Client: How does a nanobody hold a surface where greasy side chains lie among acids and bases? My target is a nucleotidyltransferase domain protein from Clostridia.

Target: MNSIHDILLGFSQDVKRILGDKLTKIILYGSYARGEERVNSDIDIMILTTLTEAEIEKVETTVFDLAFDYEMRYFVEISVIIKNEEHFNYWLGALPFYDNVKKEGILING

Starting nanobody: EVQLVESGGGLVQAGGSLRLSCVASGITFSKHAMAWYRQPPGNERDWVATIVKDAIYYADSVKGRFTVSRDNAKNTLYLQMNSLEPEDTATYYCWDGKRKIWGQGTLVTVSS

Predicted structure:
């Protein structure tokens, strides 16, 4: 049985290999970041990137397929959201969800 | 078995050009991510470019000088490198995102 930490490191390394220098942050948030996860909790991941929304749309399916490979291999559920980092920063203070990710998120390095 | 084999490296003068190839065996190139990386002597691997379906993303340091292309019939990924500079000196690797494997690398040396 692989630890959640090992699964997330592997996933993060693969995301970095796909996005290269366009990747800025990978953030674990939600119940796993708070230590409140239950057996059926999703692993909630936010990926911040310098890519524009249009560029994100072109790569999203590939990143979602990667997440699915990890779900099938390790029997976990991974929820991925990809956002432009400037957009994320612009909406801090206005969107409670972004504030919660900033406040409670754990930065993952690949 | 699945292998990636890079070729086309060599010694070139600054301002010159090289075309690198990455040939896949045991896997048909698909719409999955493929990437070029490079490792300068004594340093970590740096991202160069990624191709995902029809989208291509470049590191800022190579944008406008390097071009990625793909020939699915030959199972080959290309990196055309123009206006080479001494800082482009590195071992260049291709990476396949489906199998998560690297090629063996091909050395590019750019002399001033």
């Amino acid at each position: 049985m692989n630890s959640i930490h090992d699964i997330l490191l592997g996933f993060s390394q693969d995301v970095k290999r796909i996005l290269g220098d366009k990747l800025t942050k990978i953030i674990l948030y939600g119940s796993y970041a708070r230590g409140e996860e239950r057996v059926n909790s999703d692993i909630d991941i936010m990926i911040l990137t310098t890519l524009t929304e249009a560029e994100i749309e072109k790569v999203e399916t590939t990143v979602f397929d990667l997440a699915f490979d990890y779900e099938m291999r390790y029997f976990v559920e991974i929820s991925v959201i990809i956002k432009n980092e400037e957009h994320f920063n612009y909406w801090l203070g206005a969107l409670p969800f972004y504030d919660n990710v900033k406040k409670e998120g754990i930065l993952i390095n690949g | 078995e699945v292998q990636l084999v890079e070729s086309g490296g060599g010694l070139v003068q600054a301002g010159g050009s090289l075309r690198l190839s990455c040939v896949a065996s045991g896997i048909t190139f698909s719409k999955h991510a493929m990437a070029w990386y490079r490792q300068p002597p004594g340093n970590e691997r740096d991202w160069v470019a990624t191709i995902v379906k029809d989208a291509i993303y470049y590191a800022d340091s190579v944008k406008g000088r390097f071009t990625v292309s793909r020939d699915n019939a030959k199972n080959t990924l290309y990196l055309q490198m123009n206006s080479l500079e001494p800082e482009d000196t590195a071992t260049y690797y291709c990476w396949d995102g489906k199998r998560k494997i690297w090629g063996q690398g091909t050395l590019v040396t750019v002399s001033s």

Consultant: It has to cover the hydrocarbon while leaving charges paired or wet. Every structure and outcome here is computed, not measured. Numbering is sequential along each chain, and edits are always to the binder's current lead.

Client: Tyr58 grazes target Lys22. After Tyr58 to Asp, does binding go down?

Consultant: No, predicted binding stays about level, and we keep the starting design. Asp still only grazes Lys22, while binder Lys63 comes near that like charge.

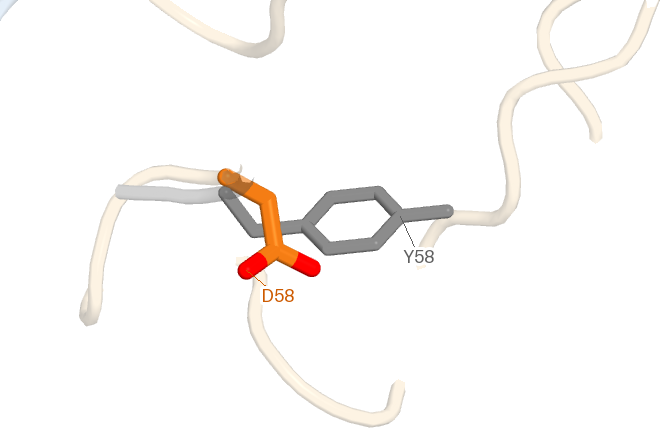
Tyr58 to Asp, old side chain gray and new orange, with no target residue (blue elsewhere) close enough to draw. Throughout, dashed lines are the polar contacts of just the one model drawn; the description keeps to bonds found in a majority of the models.

Client: Lys100 in CDR3 forms a salt bridge with target Asp14. If I introduce Lys100 to Ser with Tyr58 to Trp, does binding drop?

Consultant: Yes, it is predicted to drop. Trp remains peripheral, and Ser hydrogen-bonds to target Asp14 and Arg17. The lost charge pair is a plausible cause, though neither edit is isolated.

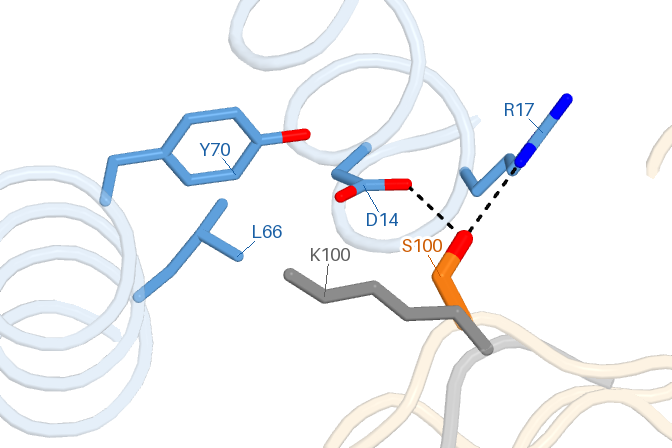
Lys100 to Ser, near target Asp14 and Arg17.

Client: Tyr57 in CDR2 lies against target Leu51 and Glu55, hydrogen-bonding to the latter's backbone. Trp95 covers target Arg17 and Ile18. Could Tyr57 to Met with Trp95 to Ala cost some grip?

Consultant: Yes, the modelled grip loosens greatly, with no reliable pose. Two large contact rings go at once, and either loss might matter.

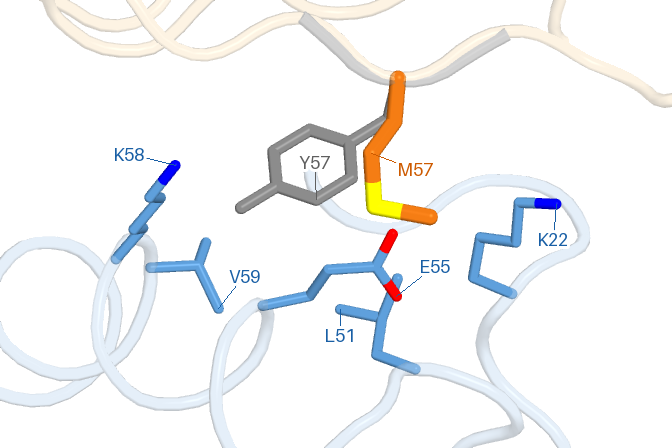
Tyr57 to Met on the earlier pose, near target Leu51 and Glu55.

Client: Would Tyr57 to His alone strengthen the grip?

Consultant: No, the predicted grip is far weaker and the placement uncertain. A more polar ring probably suits the hydrocarbon around target Leu51 poorly.

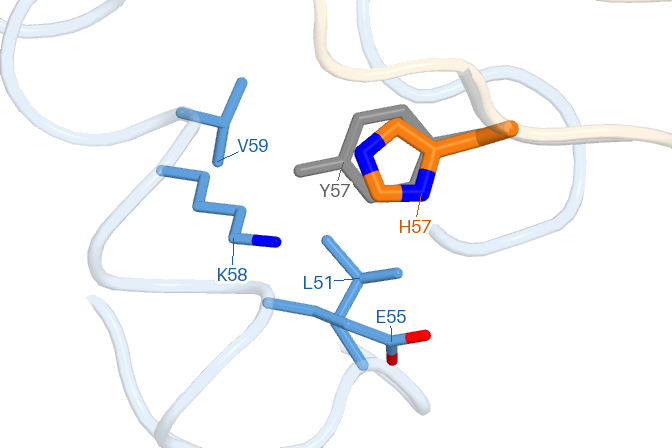
Tyr57 to His on the earlier pose, near target Leu51 and Glu55.

Client: Ala33 in CDR1 touches target Ile18. After Ala33 to Pro, does binding fall?

Consultant: Yes, steeply in the prediction, leaving no dependable pose. Proline lacks a backbone NH and restricts the chain, which may distort this spot.

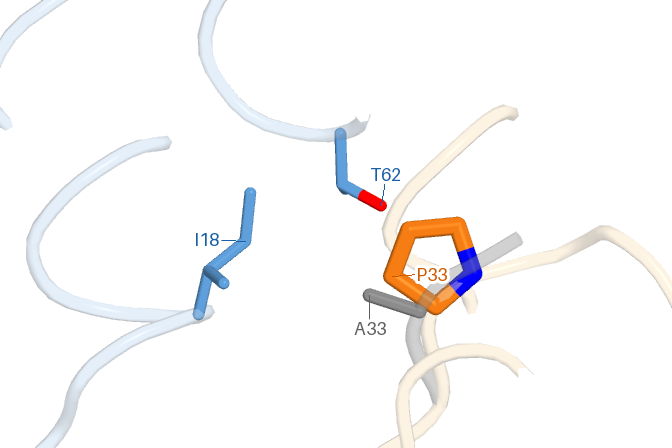
Ala33 to Pro on the earlier pose, near target Ile18 and Thr62.

Client: Thr50 in CDR2 rests on target Ile18 and hydrogen-bonds to its backbone. If I introduce Thr50 to Ala, does binding go down?

Consultant: Yes, computed binding drops sharply, and no convincing complex forms. Ala lacks both the hydroxyl and the branching methyl, so it probably gives up bonding and fit together.

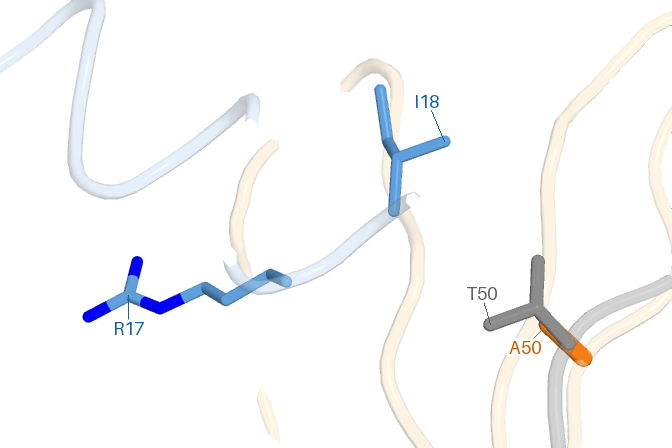
Thr50 to Ala on the earlier pose, near target Arg17 and Ile18.

Client: Arg99 in CDR3 has no lasting target contact. Could Arg99 to Tyr loosen the grip?

Consultant: No, the predicted grip tightens, making this the current lead. Tyr has no lasting contact either, and binder Ala33 eases off target Ile18, so the contacts don't explain the gain.

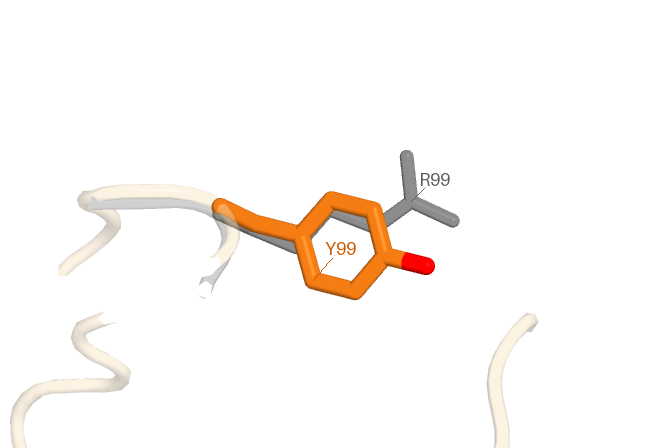
Arg99 to Tyr, with no target residue close enough to draw.

Client: Val52 in CDR2 brushes target Lys58, Val59 and Thr62. Would Val52 to Trp strengthen the hold?

Consultant: No, the modelled hold is much weaker, without a trustworthy pose. The indole is probably too bulky to fit against that helix.

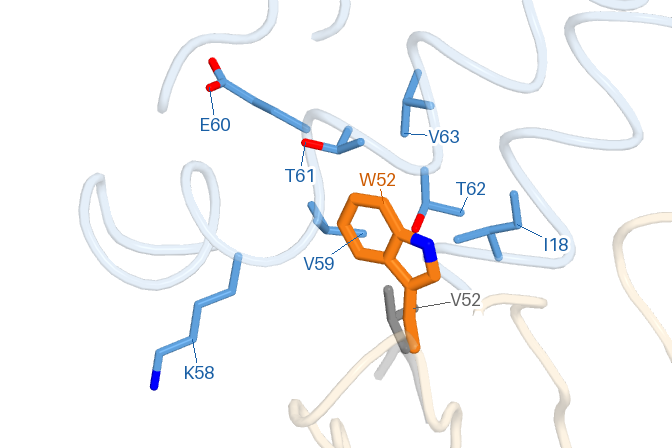
Val52 to Trp on the earlier pose, near target Lys58, Val59 and Thr62.

Client: Thr50 and Tyr57 still bond to the target's backbone. After Thr50 to Met with Tyr57 to Phe, does binding go down?

Consultant: Yes, predicted binding falls a long way, and the pose is unsettled. Both hydroxyls go and Met needs more room. The result with Ala makes position 50 a suspect, but the edits aren't separated.

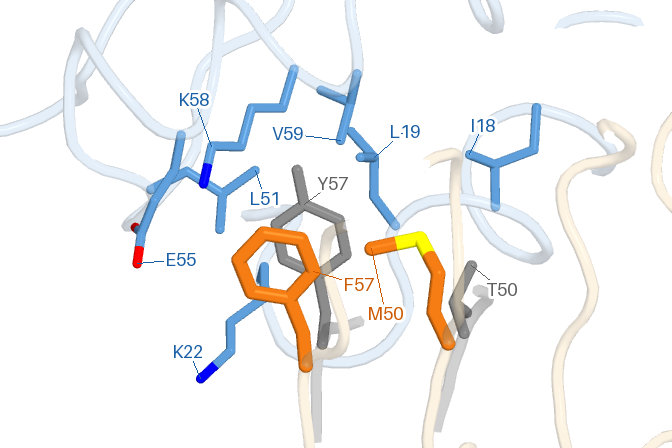
Thr50 to Met and Tyr57 to Phe, near target Ile18, Leu51 and Glu55.

Client: So if I introduce Tyr57 to Ile, giving up that ring against target Leu51 and Glu55, does binding drop?

Consultant: No, it is predicted to rise greatly, and this becomes the current lead. Ile nestles against target Leu19. A compact, branched hydrocarbon seems to suit this greasy patch, and the tyrosine's hydrogen bond is evidently dispensable.

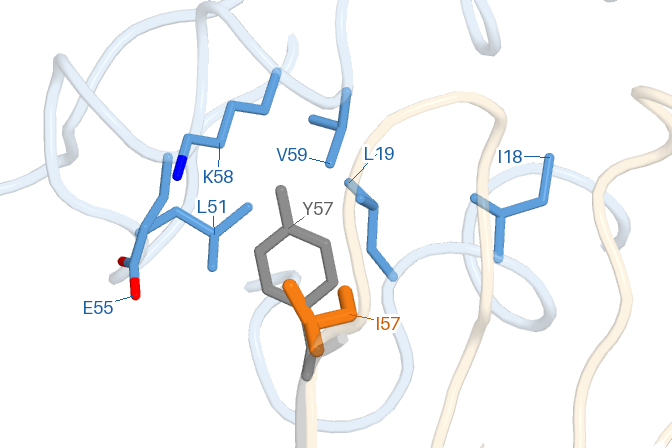
Tyr57 to Ile, near target Leu19, Leu51 and Val59.

Client: Ala33 now skims target Ile18 and Thr62, and Thr50 keeps its bond to Ile18. Could Ala33 to Ser with Thr50 to Gln cost some grip?

Consultant: Yes, the computed grip loosens badly, with no clear placement. Gln can hydrogen-bond but may be too long to do so here. Ser could share the blame.

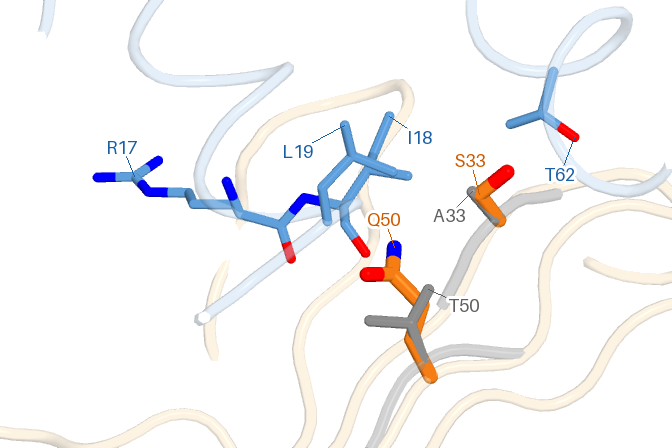
Ala33 to Ser and Thr50 to Gln on the earlier pose, near target Ile18 and Thr62.

Client: Ile57 sits on target Leu19. Would Ile57 to Asn strengthen the grip?

Consultant: No, the predicted grip weakens severely, and the pose is doubtful. Asn is similar in size but polar, and probably sheds water without finding a bonding partner.

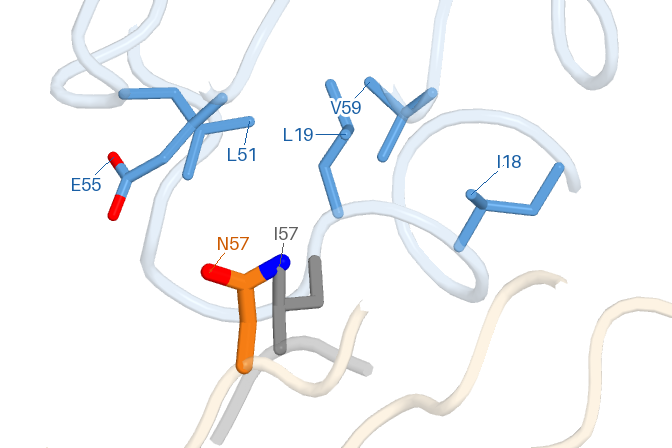
Ile57 to Asn, near target Leu19 and Leu51.

Client: Neither Lys53 in CDR2 nor Gly97 in CDR3 touches the target consistently. After Lys53 to Asp with Gly97 to Ala, does binding fall?

Consultant: No, modelled binding stays about level, so neither is kept. Asp stays clear, while Ala97 meets target Ile18. Binder Ala33 and Ile57 gain contact with target Thr62 and Leu51 respectively, but extra contacts need not bring a net benefit.

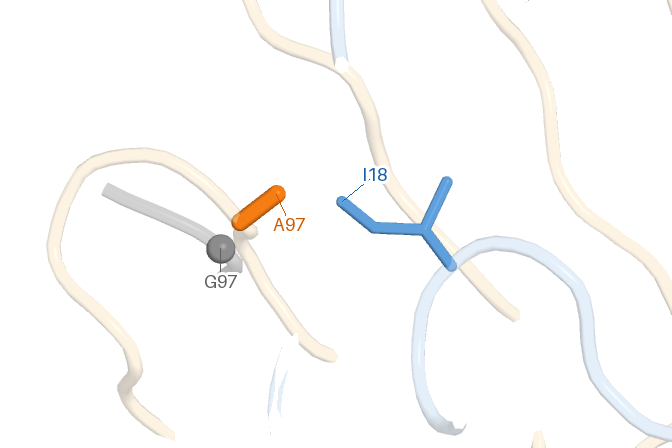
Gly97 to Ala, near target Ile18.

Client: In CDR2, Ala55 touches target Lys58, and Ile56 has no regular partner. If I introduce Ala55 to Leu with Ile56 to Thr, does binding go down?

Consultant: No, predicted binding goes up, and both join the current lead. Leu spans target Glu55 and Lys58, probably using their hydrocarbon stems, and binder Ile57 meets target Leu51. Thr stays clear, so Leu is the likelier contributor, though it isn't isolated.

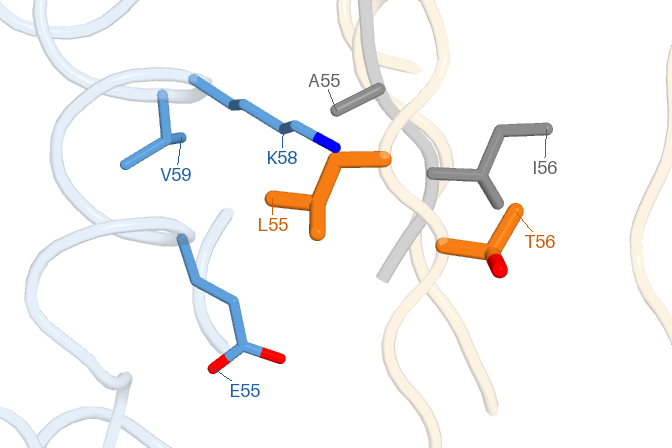
Ala55 to Leu and Ile56 to Thr, near target Glu55 and Lys58.

Client: Asp54 just brushes target Lys58. Could Asp54 to Glu cost some grip?

Consultant: No, the computed grip stays much as before, so Asp remains. Glu makes no lasting contact, which suggests that a nearby opposite charge is no guarantee of a salt bridge.

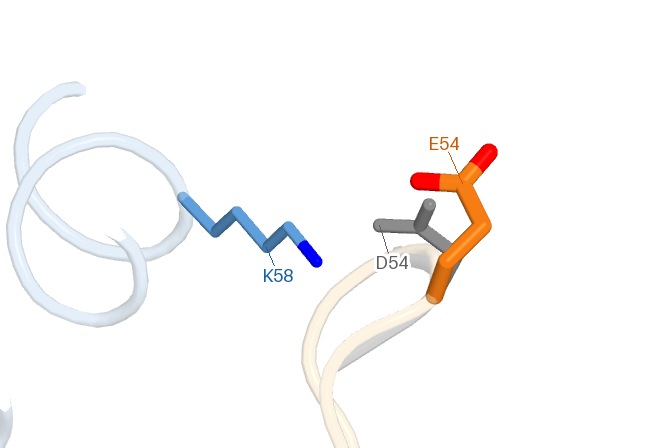
Asp54 to Glu, near target Lys58.

Client: Binder Leu55 lies across target Glu55 and Lys58. Would Leu55 to Val strengthen the hold?

Consultant: No, the predicted hold is far weaker. Val keeps target Lys58 but misses Glu55. So did Ala, so beyond the shorter reach, branching next to the backbone may strain this turn.

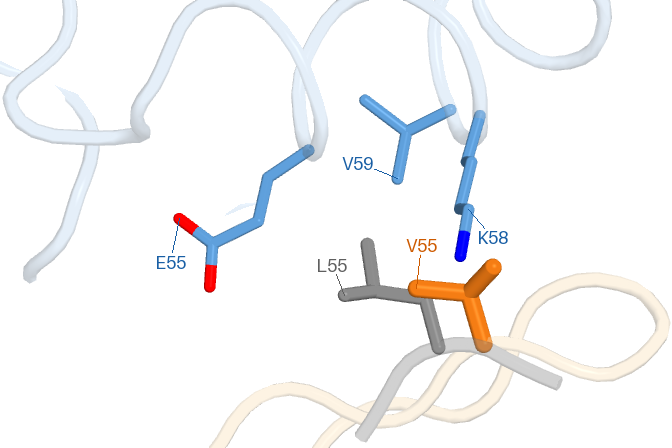
Leu55 to Val, near target Glu55 and Lys58.

Client: Lys98 in CDR3 forms a salt bridge with target Asp69. After Lys98 to Asn with Leu55 to Met, does binding go down?

Consultant: Yes, modelled binding goes down. Met retains both of Leu's partners, while Asn holds none. That points to the lost bridge, although Met may also fit less well.

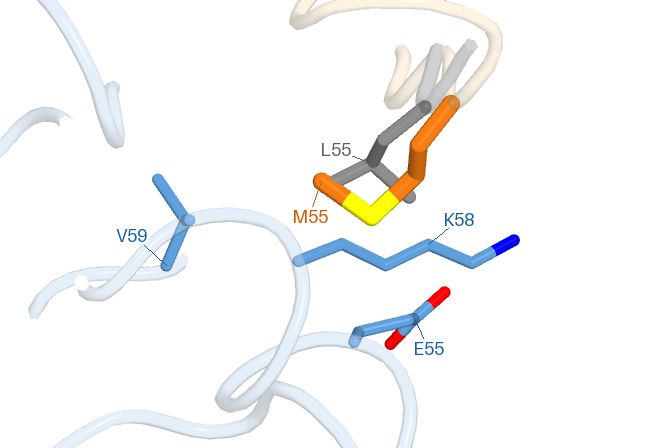
Leu55 to Met, near target Glu55 and Lys58.

Client: Ile57 now rests on target Leu51. If I introduce Ile57 to Leu, does binding drop?

Consultant: No, it is predicted to hold roughly steady, and Ile stays. Leu touches the same residue, suggesting that either branched shape serves.

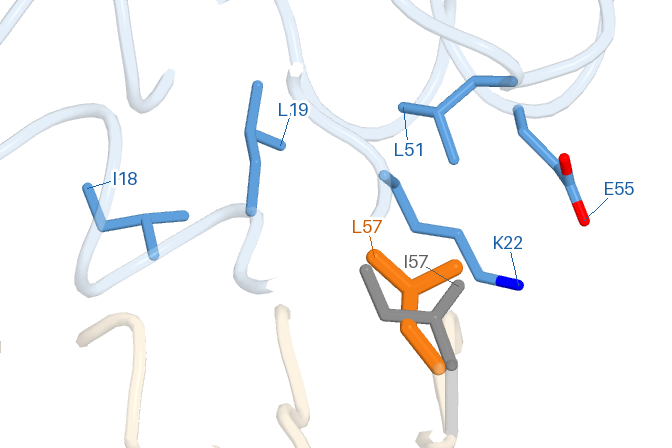
Ile57 to Leu, near target Leu19 and Leu51.

Client: Which design comes out best, and what does this target want?

Consultant: The best carries Arg99 to Tyr, Tyr57 to Ile, Ala55 to Leu and Ile56 to Thr. It has a confidently modelled interface and far better predicted binding than the start.

Final nanobody: EVQLVESGGGLVQAGGSLRLSCVASGITFSKHAMAWYRQPPGNERDWVATIVKDLTIYADSVKGRFTVSRDNAKNTLYLQMNSLEPEDTATYYCWDGKYKIWGQGTLVTVSS

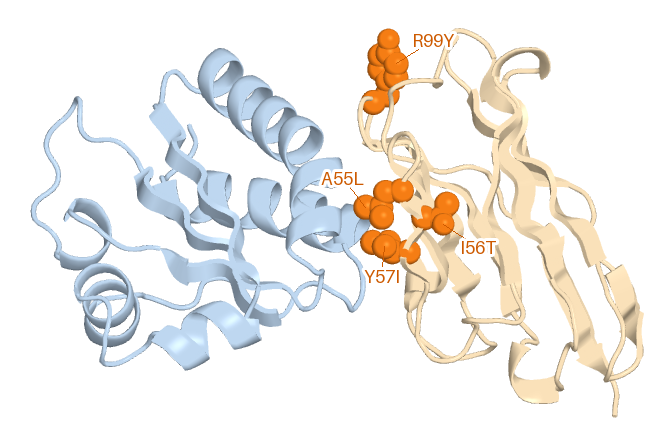
The final complex, target pale blue and binder pale orange, with changed side chains as orange spheres.

Consultant: The predictions favor Ile or Leu at binder position 57 against target Leu51, and Leu at 55 across target Glu55 and Lys58. They favor keeping Thr50 bonded to the backbone of target Ile18, with small Ala33 beside that residue and Val52 against target Val59. Tyr99 helps for reasons the contacts don't reveal.

Binder Trp95 covers target Arg17 and Ile18, while Lys98 and Lys100 pair with target Asp69 and Asp14. All three look worth keeping, though each changes only alongside another edit. The unedited framework also contributes: Tyr37 and Trp102 meet target Arg17, Trp47 covers the target loop from Leu19 to Lys22, and Asp60 pairs with that lysine.

In the binder, the predictions argue against His or Asn at 57, Val at 55, great bulk at 52, proline at 33 and replacing Thr50.